Designing a minibinder against a DUF4150 domain protein

The target is a DUF4150 domain-containing protein from Enterobacteriaceae.

Target sequence: MDTRVYINNREACSKASDGVSKAAFPDPCWTPPSPPAGPIVVPYPNTAYASALKDGTTTIFVCNSMVAKESISYFSTSTGDEGATQTQPKGVITGVINGNAYFKSWSPNVKFEGKCVARHEDLMTHNHGSEPGNTGLFPYVSKGFFGGMPVKMNRRNRKGLCAG

Starting binder: GYRLNLNNDDAQNRATLTIRDDDDGRTATATYDGRTGRLDRSDDFLDLSRDELRAFFRAAVQIQ

A model of the two together, with the target as the first chain:
């Protein structure tokens, strides 16, 4: 959904957000050969959704849902690597396919529960086993910036923020 | 309806919550000074009390 809650002018990443880090590329994974070729590395696009957010906030909510925090929060189960090997070696760097996506940037100075908050256009890496991920940096994209067109606001749950 | 923006100013140790009324473009602000605990707000701020605002800012501001 459009949460209408912004941190330093960028929409916060909540599990309720309709945000996505879409088609992060390349996600290089080993791929079964077509005969007579041997195994090859294929660059895949990897996608991760805010709806898969885990380990977010527990005391501050946006639209009654957790908010992504620096380093700890992740989107579980990415998609796009399904053509790769289903057993090892999988991802070239990580040894997995469809792994988690983690934020690598966040608000410089707004913290919930001691951690900086991730937002629209903050950067992620995809297809993680541990560190590092199997992709380079790719942006998380949601509804954008505070300066957009005004929209109607509904009443709020006191334990959380929701503008709409 | 409204939209909400939380902004932090590290140099002044100050946090500002801005609320914009989508119907007429009016804004309301609440500003929290992290050094003194002072809370300033406009009169037409949403259903949040001063105590609720102060508690929210203390959670957000102390973690610059």
């Amino acid at each position: 959904m459009d949460t209408r809650v912004y941190i330093n002018n960028r929409e916060a990443c909540s599990k309720a957000s309709d945000g996505v880090s879409k088609a992060a590329f390349p996600d290089p994974c080993w791929t079964p050969p077509s005969p007579p070729a041997g195994p090859i590395v294929v660059p895949y696009p990897n996608t991760a959704y805010a709806s898969a957010l885990k380990d977010g906030t527990t005391t501050i909510f946006v639209c009654n849902s957790m908010v992504a925090k620096e380093s700890i929060s992740y989107f579980s189960t990415s998609t796009g690597d399904e053509g790769a090997t289903q057993t090892q070696p999988k991802g070239v760097i990580t040894g997995v396919i469809n792994g988690n996506a983690y934020f690598k940037s966040w608000s410089p100075n707004v913290k919930f529960e001691g951690k900086c908050v991730a937002r629209h256009e903050d950067l992620m890496t995809h297809n993680h086993g541990s560190e590092p991920g199997n992709t380079g940096l790719f942006p998380y994209v949601s509804k954008g910036f505070f300066g957009g067109m005004p929209v109607k606001m509904n009443r709020r749950n006191r334990k959380g923020l929701c503008a709409g | 309806g409204y939209r909400l923006n939380l902004n932090n100013d590290d140099a002044q140790n100050r946090a500002t919550l801005t609320i914009r009324d989508d119907d007429d473009g009016r804004t309301a602000t609440a500003t929290y000074d992290g050094r003194t605990g002072r809370l300033d707000r406009s009169d037409d701020f949403l259903d949040l009390s001063r105590d609720e605002l102060r508690a929210f800012f203390r959670a957000a501001v102390q973690i610059q």

All structures and binding outcomes here are computed predictions, and none has been measured.

Step 1 makes the replacements R3P, D22T and D23A in the starting binder, our first incumbent. R3, on the binder's first strand, lies against target F146 and hydrogen-bonds to the backbone of F146, G148 and M149. In a binder loop, D22 touches target P150 and V151, while D23 has no steady partner. The variant scores below the incumbent, and the model cannot place it with confidence. Proline is a plausible culprit, since it lacks a backbone NH and fits poorly in strands, but the three replacements cannot be separated.

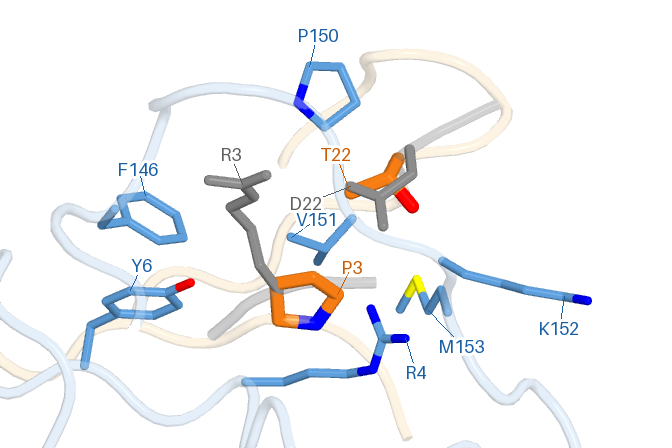
R3P and D22T near target F146, P150 and V151, with old side chains in gray, new ones in orange and target residues in blue. Each close-up shows one of several predicted models, with close polar atoms joined by dashes; only those that persist from model to model count as bonds in the text.

Step 2 tries D10P alone. Binder D10 sits in the loop after the first strand, where it touches and hydrogen-bonds to target N109. The modelled interaction gets weaker, and no reliable arrangement emerges. Proline both removes the carboxylate and restricts the loop, and either could explain the loss.

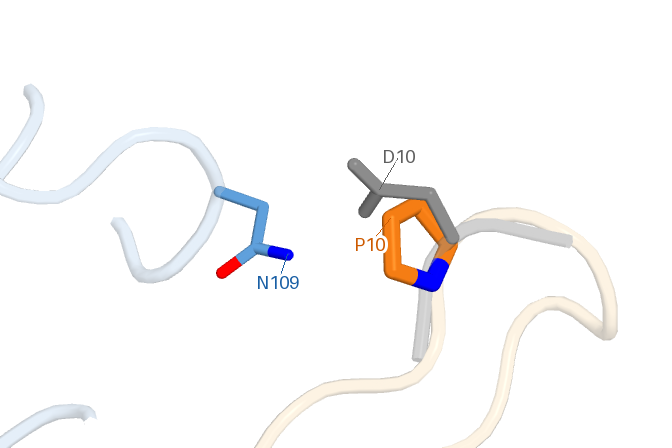
D10P beside target N109, with the variant laid onto the earlier pose.

Step 3 replaces the same partner of target N109 with lysine, D10K. By the model, this design is less likely to bind, and its placement is uncertain. Since flexible lysine and rigid proline both lose, the simplest inference is that this spot suits a short side chain able to accept a hydrogen bond.

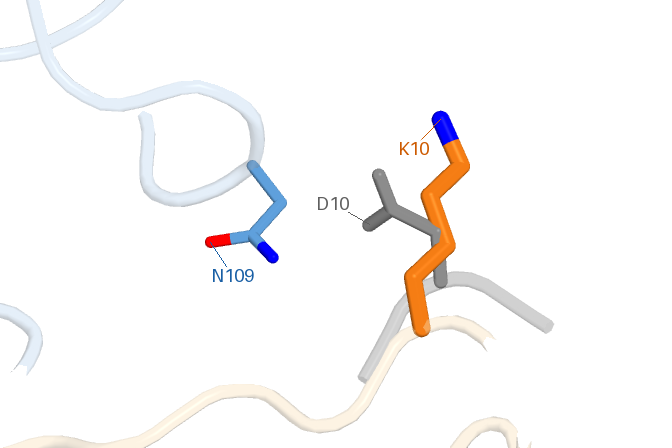
D10K beside target N109.

Step 4 combines L4I and R20H. Binder L4 pairs its backbone with target R4 and Y6, and its side chain rests on target M153, L161 and A163. R20, on the binder's second strand, hydrogen-bonds to the backbone of target G148. The pair scores above the incumbent and is carried forward. I4 keeps the backbone pairing but now lies against target T3 and V5, while H20 has no steady contact. The binder shifts, bringing its R3 against target Y6 and giving up packing on target P150, M153 and L161. Isoleucine branches near the backbone and favors strand conformations, so it may support the pairing, although R20H could also contribute.

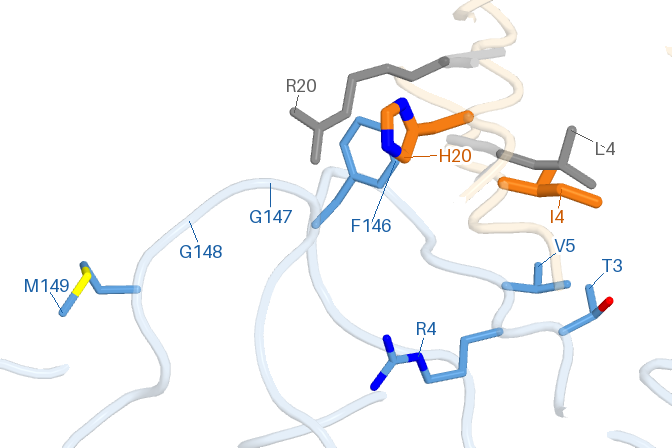
L4I and R20H with target T3, R4, V5 and F146 through M149.

Step 5 makes I4Y and N5M. Binder I4 touches target T3 and V5. Its neighbor N5 fits against target Y6, N9 and F146, hydrogen-bonding to both the backbone and the side chain of N9. The modelled interaction gets much weaker, leaving no trustworthy structure of the complex. Tyrosine may be too bulky here, and methionine cannot reproduce the hydrogen bonds of an amide.

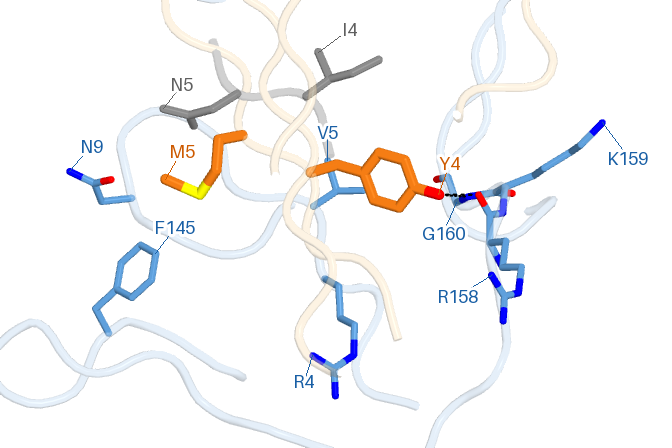
I4Y and N5M with target R4, V5, N9 and F145.

Step 6 pairs N5Y with Q62D. Binder N5 is the partner of target N9, and Q62, in the binder's tail, leans on target K111. The result falls far below the incumbent. In a shifted complex, D62 forms a salt bridge with K111, but Y5 retains only the contact with target Y6. Binder T18 also leaves target F146, and binder A60 loses its backbone pairing with K111. The new charge pair apparently cannot make up for these losses.

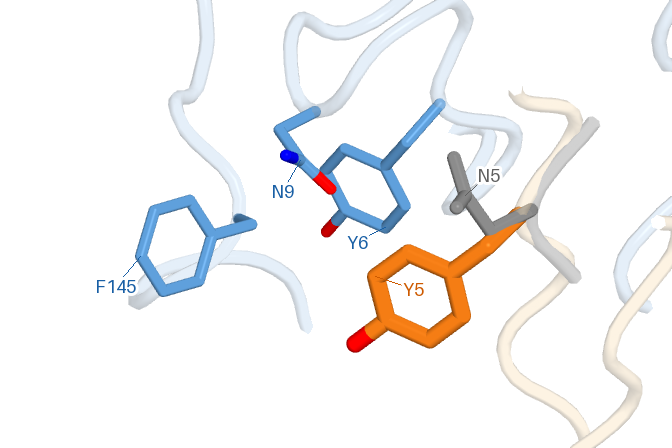
N5Y near target Y6, N9 and F145, with the old binder laid onto the new pose.

Step 7 introduces Y2E, D10P and Q12A. Binder Y2 pairs its backbone with target R4, D10 bonds to target N109, and Q12 has no lasting contact. The model finds this variant much less likely to bind and cannot settle where it sits. D10P has already lost on its own, so it probably accounts for part of the drop.

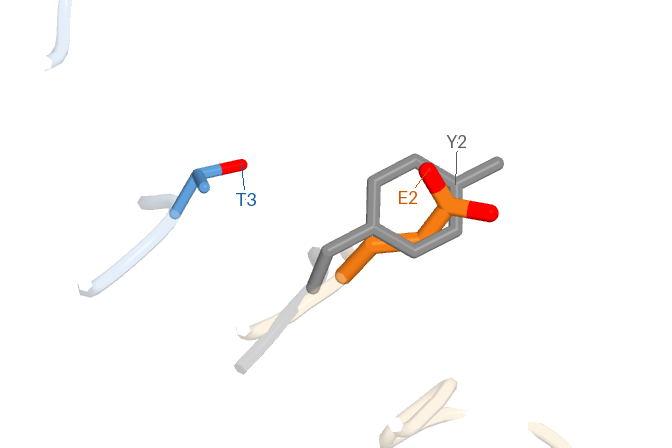
Y2E near target T3, with the variant laid onto the earlier pose.

Step 8 makes I4L, N5D and L53I. Binder I4 and N5 lie along the target's strand, with N5 bonded to target N9, while L53 in the binder's helix makes no steady contact. The variant scores far below the incumbent, with no dependable placement. Leucine at position 4 is compatible with the starting interface, which casts more suspicion on N5D. Aspartate has nearly the shape of asparagine, but adds a charge and loses the side chain's hydrogen-bond donor.

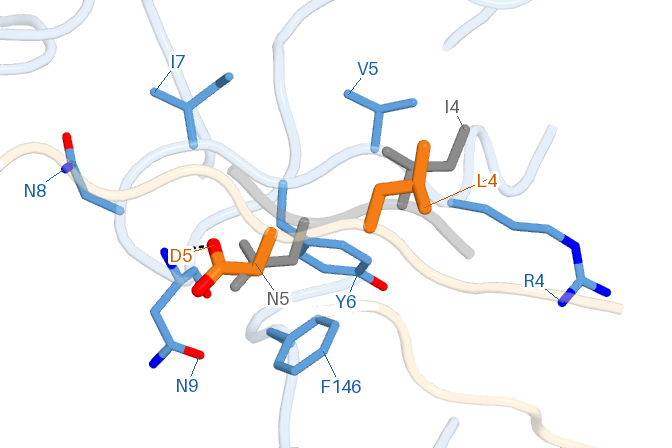
I4L and N5D with target R4 through N9 and F146.

Step 9 brings in G34P, R50D and Q62P. Binder G34, in a loop, and R50, in the helix, have no steady target partners, whereas Q62 touches target K111. The modelled interaction gets stronger, and this design becomes the incumbent. P62 still rests on K111, and the other two remain without partners. The binder shifts, losing the packing of its L6 on target I7 and its A60 on target F112. The contacts do not explain the gain. The prolines might stiffen the binder in a useful shape, but no single replacement can take the credit.

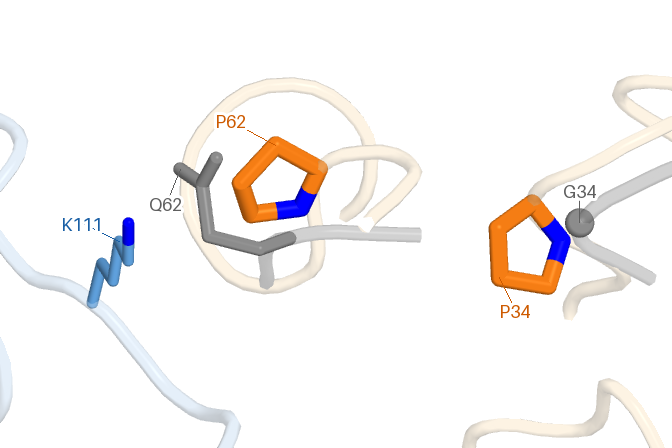
Q62P and G34P with target K111, the old binder laid onto the new pose.

Step 10 tests Y2I with N8L. Binder Y2 now only grazes target R4. Binder N8 uses its backbone to hydrogen-bond with target N8 and N109, and its side chain lies against N109 and bonds to that residue's backbone. The design is less likely to bind, by the model. In a shifted complex, I2 pairs with target D2 and R4 and touches T3. L8 keeps the backbone's bonds and touches target N109 and V110, but the side-chain hydrogen bond is gone. That polar link may matter more than the added contacts.

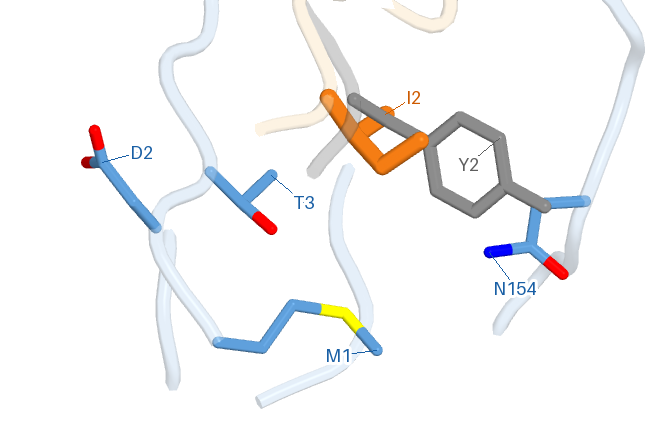
Y2I near target M1, D2 and T3, with the old binder laid onto the new pose.

Step 11 combines N8L with D47S. Binder N8 bonds to target N109, while the loop residue D47 has no regular partner. The modelled interaction gets much weaker. L8 again touches target N109 and V110 without a side-chain hydrogen bond, and binder L6 trades target V110 for I7. Two losses sharing N8L point toward a need for the amide, although neither isolates it.

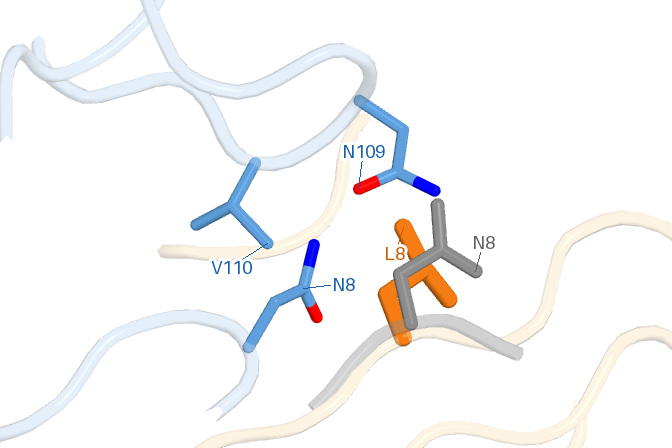
Binder N8L with target N8, N109 and V110.

Step 12 makes Y2M, I4Q and D22R. All three old residues meet target R4: Y2 brushes it, I4 pairs with its backbone and that of target Y6, and D22 now forms a salt bridge with it. The variant scores far below the incumbent and cannot be positioned reliably. D22R would turn an attraction into a repulsion, and glutamine may support the strand less well than isoleucine.

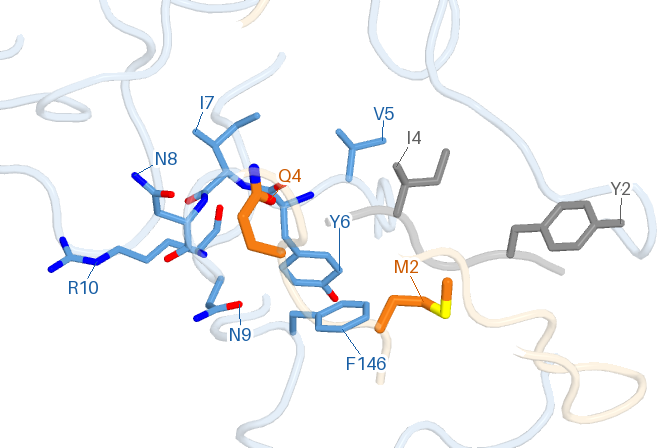
I4Q and Y2M with target V5 through R10 and F146, the variant laid onto the earlier pose.

Step 13 tries G1Q, N5E and N8F. Binder G1 hardly reaches target R4, while N5 and N8 hydrogen-bond to target N9 and N109, respectively. By the model, binding becomes much less likely, and the geometry is unresolved. Removing both amides at once is a likely cause, since neither glutamate nor phenylalanine can stand in for asparagine as a donor.

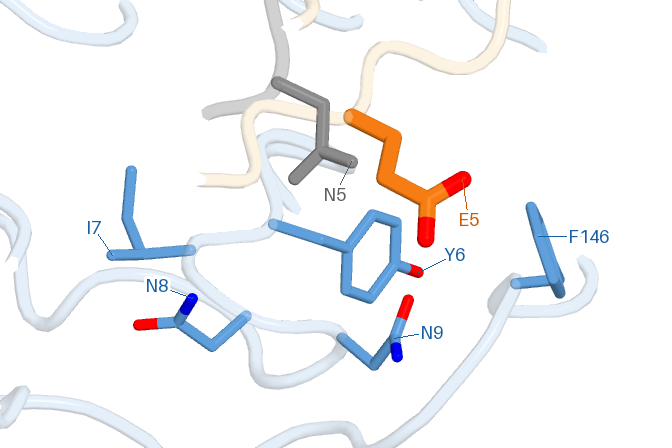
N5E with target Y6 through N9 and F146.

Step 14 places A59L and A60L in the binder's helix. A59 skims target K111, and A60 makes a backbone hydrogen bond with it. The pair scores below the incumbent. Both contacts survive, and L60 adds packing against target F112, so the contacts leave the loss unexplained. Extra hydrophobic bulk need not improve a predicted interface.

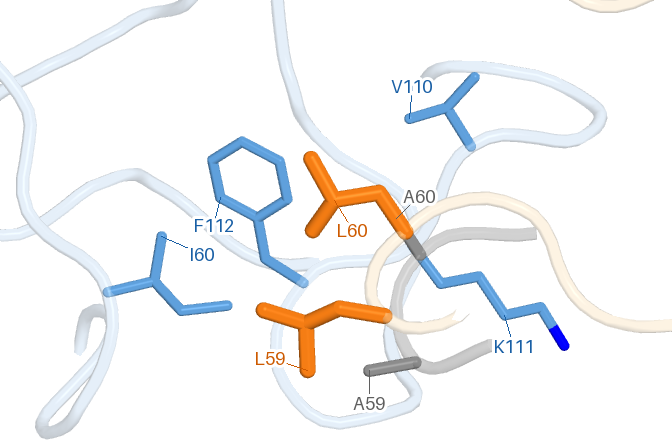
A60L and A59L near target I60, V110, K111 and F112.

Step 15 makes Y2D and D23I. Binder Y2 has only a glancing contact with target R4, and D23 has no steady one. The modelled interaction is about unchanged, so the incumbent stays. Binder D2 still just reaches R4, and I23 picks up target M153. Both positions seem tolerant here, unless opposing effects cancel.

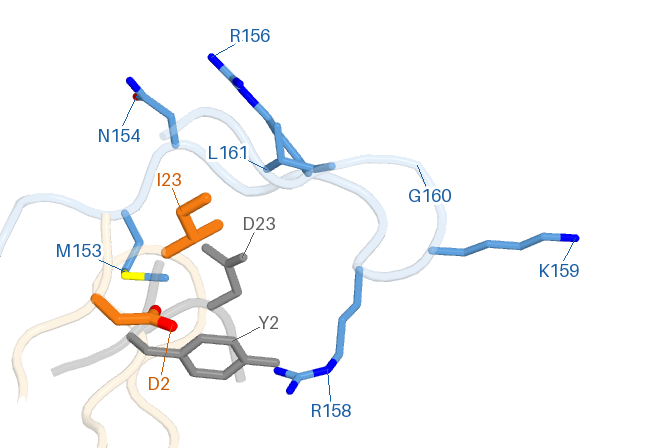
Y2D and D23I with target M153, N154, R156 and R158.

Step 16 is the single replacement N7G, at a position on the binder's first strand that only lightly touches target N8 and N9. The variant falls far below the incumbent. G7 grazes target N8 and V110, and binder L6 and A60 even gain packing on target F112. Lost contacts are therefore a poor explanation. More likely, glycine's flexibility destabilizes the strand that holds the neighboring residues in place.

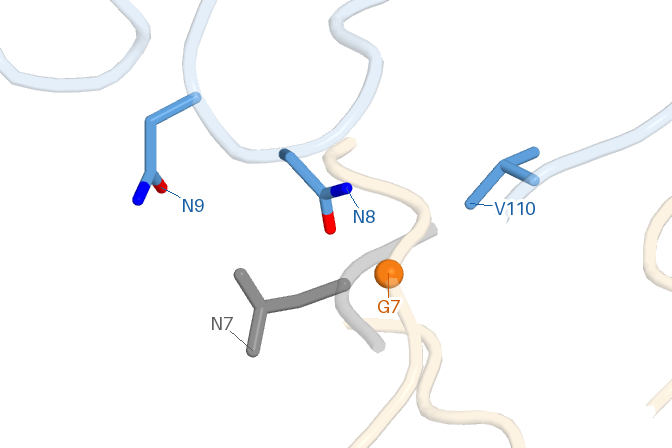
N7G near target N8, N9 and V110.

Step 17 joins N8T with F56I. Binder N8 bonds to the backbone of target N109, and F56, in the helix, makes marginal contact with target I60. The model rates binding much less likely and gives no convincing complex. Threonine is polar but may be too short to replace the amide, and removing the phenylalanine could also disturb the binder's own core.

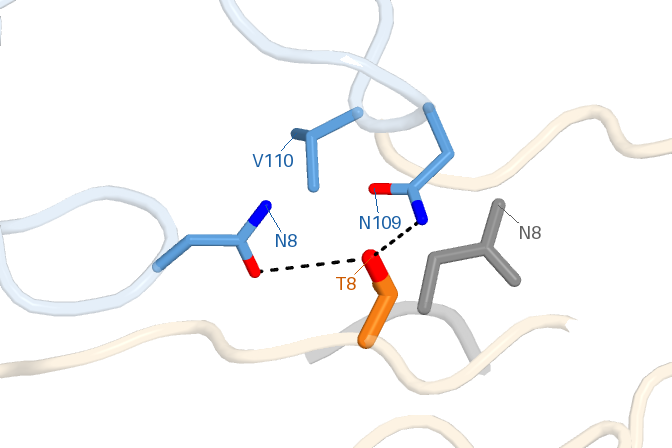
Binder N8T with target N8, N109 and V110.

Step 18 makes A28I on the binder's third strand, where alanine has no steady contact with the target. The design scores above the incumbent and takes its place. The binder shifts, yet I28 finds no target partner either, so the benefit appears indirect. Isoleucine may stabilize the sheet through its strand preference or through better internal packing.

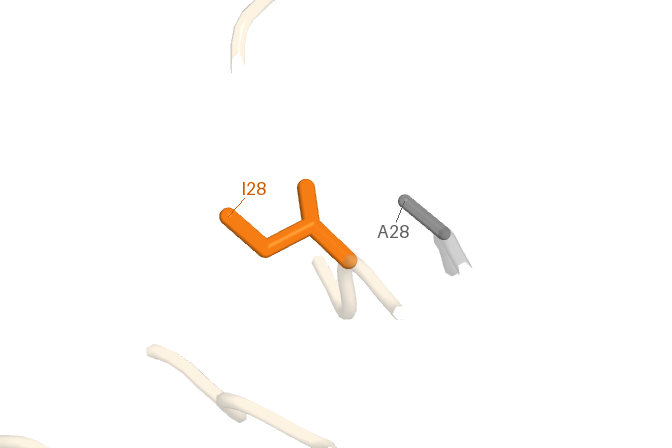
A28I, with no target residue close enough to be drawn.

Step 19 combines Y2W, N5K and D10A. In this incumbent, binder Y2 pairs with the backbone of target R4, N5 bonds to target N9, and D10 bonds to target N109. The modelled interaction gets much weaker. The binder moves, with W2 lying on target K152 and R155, K5 keeping only target Y6, and A10 scarcely reaching N109. Binder R3 and T18 both leave target F146. The loss of two polar anchors probably outweighs anything the tryptophan adds.

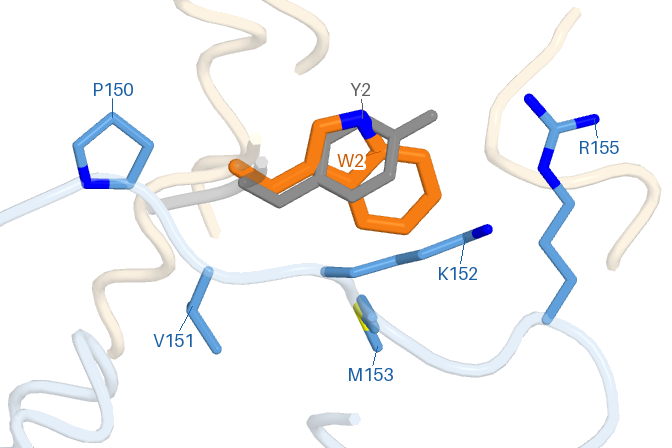
Y2W near target K152, M153 and R155, with the old binder laid onto the new pose.

The best design is the incumbent from step 18, carrying L4I, R20H, A28I, G34P, R50D and Q62P. It scores far above the starting binder, and its interface is predicted with confidence.

Final binder: GYRINLNNDDAQNRATLTIHDDDDGRTITATYDPRTGRLDRSDDFLDLSDDELRAFFRAAVPIQ

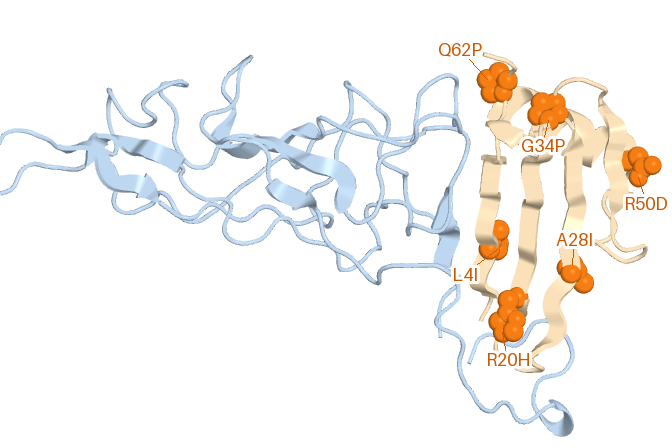
The whole final complex, with the target in pale blue, the binder in pale orange and side chains that differ from the start as orange spheres.

The predictions favor a binder whose first strand pairs with the target, using the backbone at positions 2, 4 and 6 to meet target R4, Y6 and N8. The best version has isoleucine at 4 against target T3 and leucine at 6 against target V110. Binder R3 and T18 cover target F146, and a small alanine at 60 suffices for the backbone bond to target K111. Short polar side chains appear to anchor the interface: asparagine at 5 for target N9, and asparagine at 8 and aspartate at 10 for target N109. Only the aspartate is tested alone, but every design that replaces either asparagine loses.

Away from the interface, the predictions favor isoleucine at 28, and they accept prolines at 34 and 62 as part of a winning combination. They argue against glycine at 7 and, less directly, against proline within the pairing strand, a positive charge at 22 beside target R4, and paired leucines at 59 and 60. Above all, they disfavor trading the hydrogen-bonding side chains at 5, 8 and 10 for greater bulk or a different charge.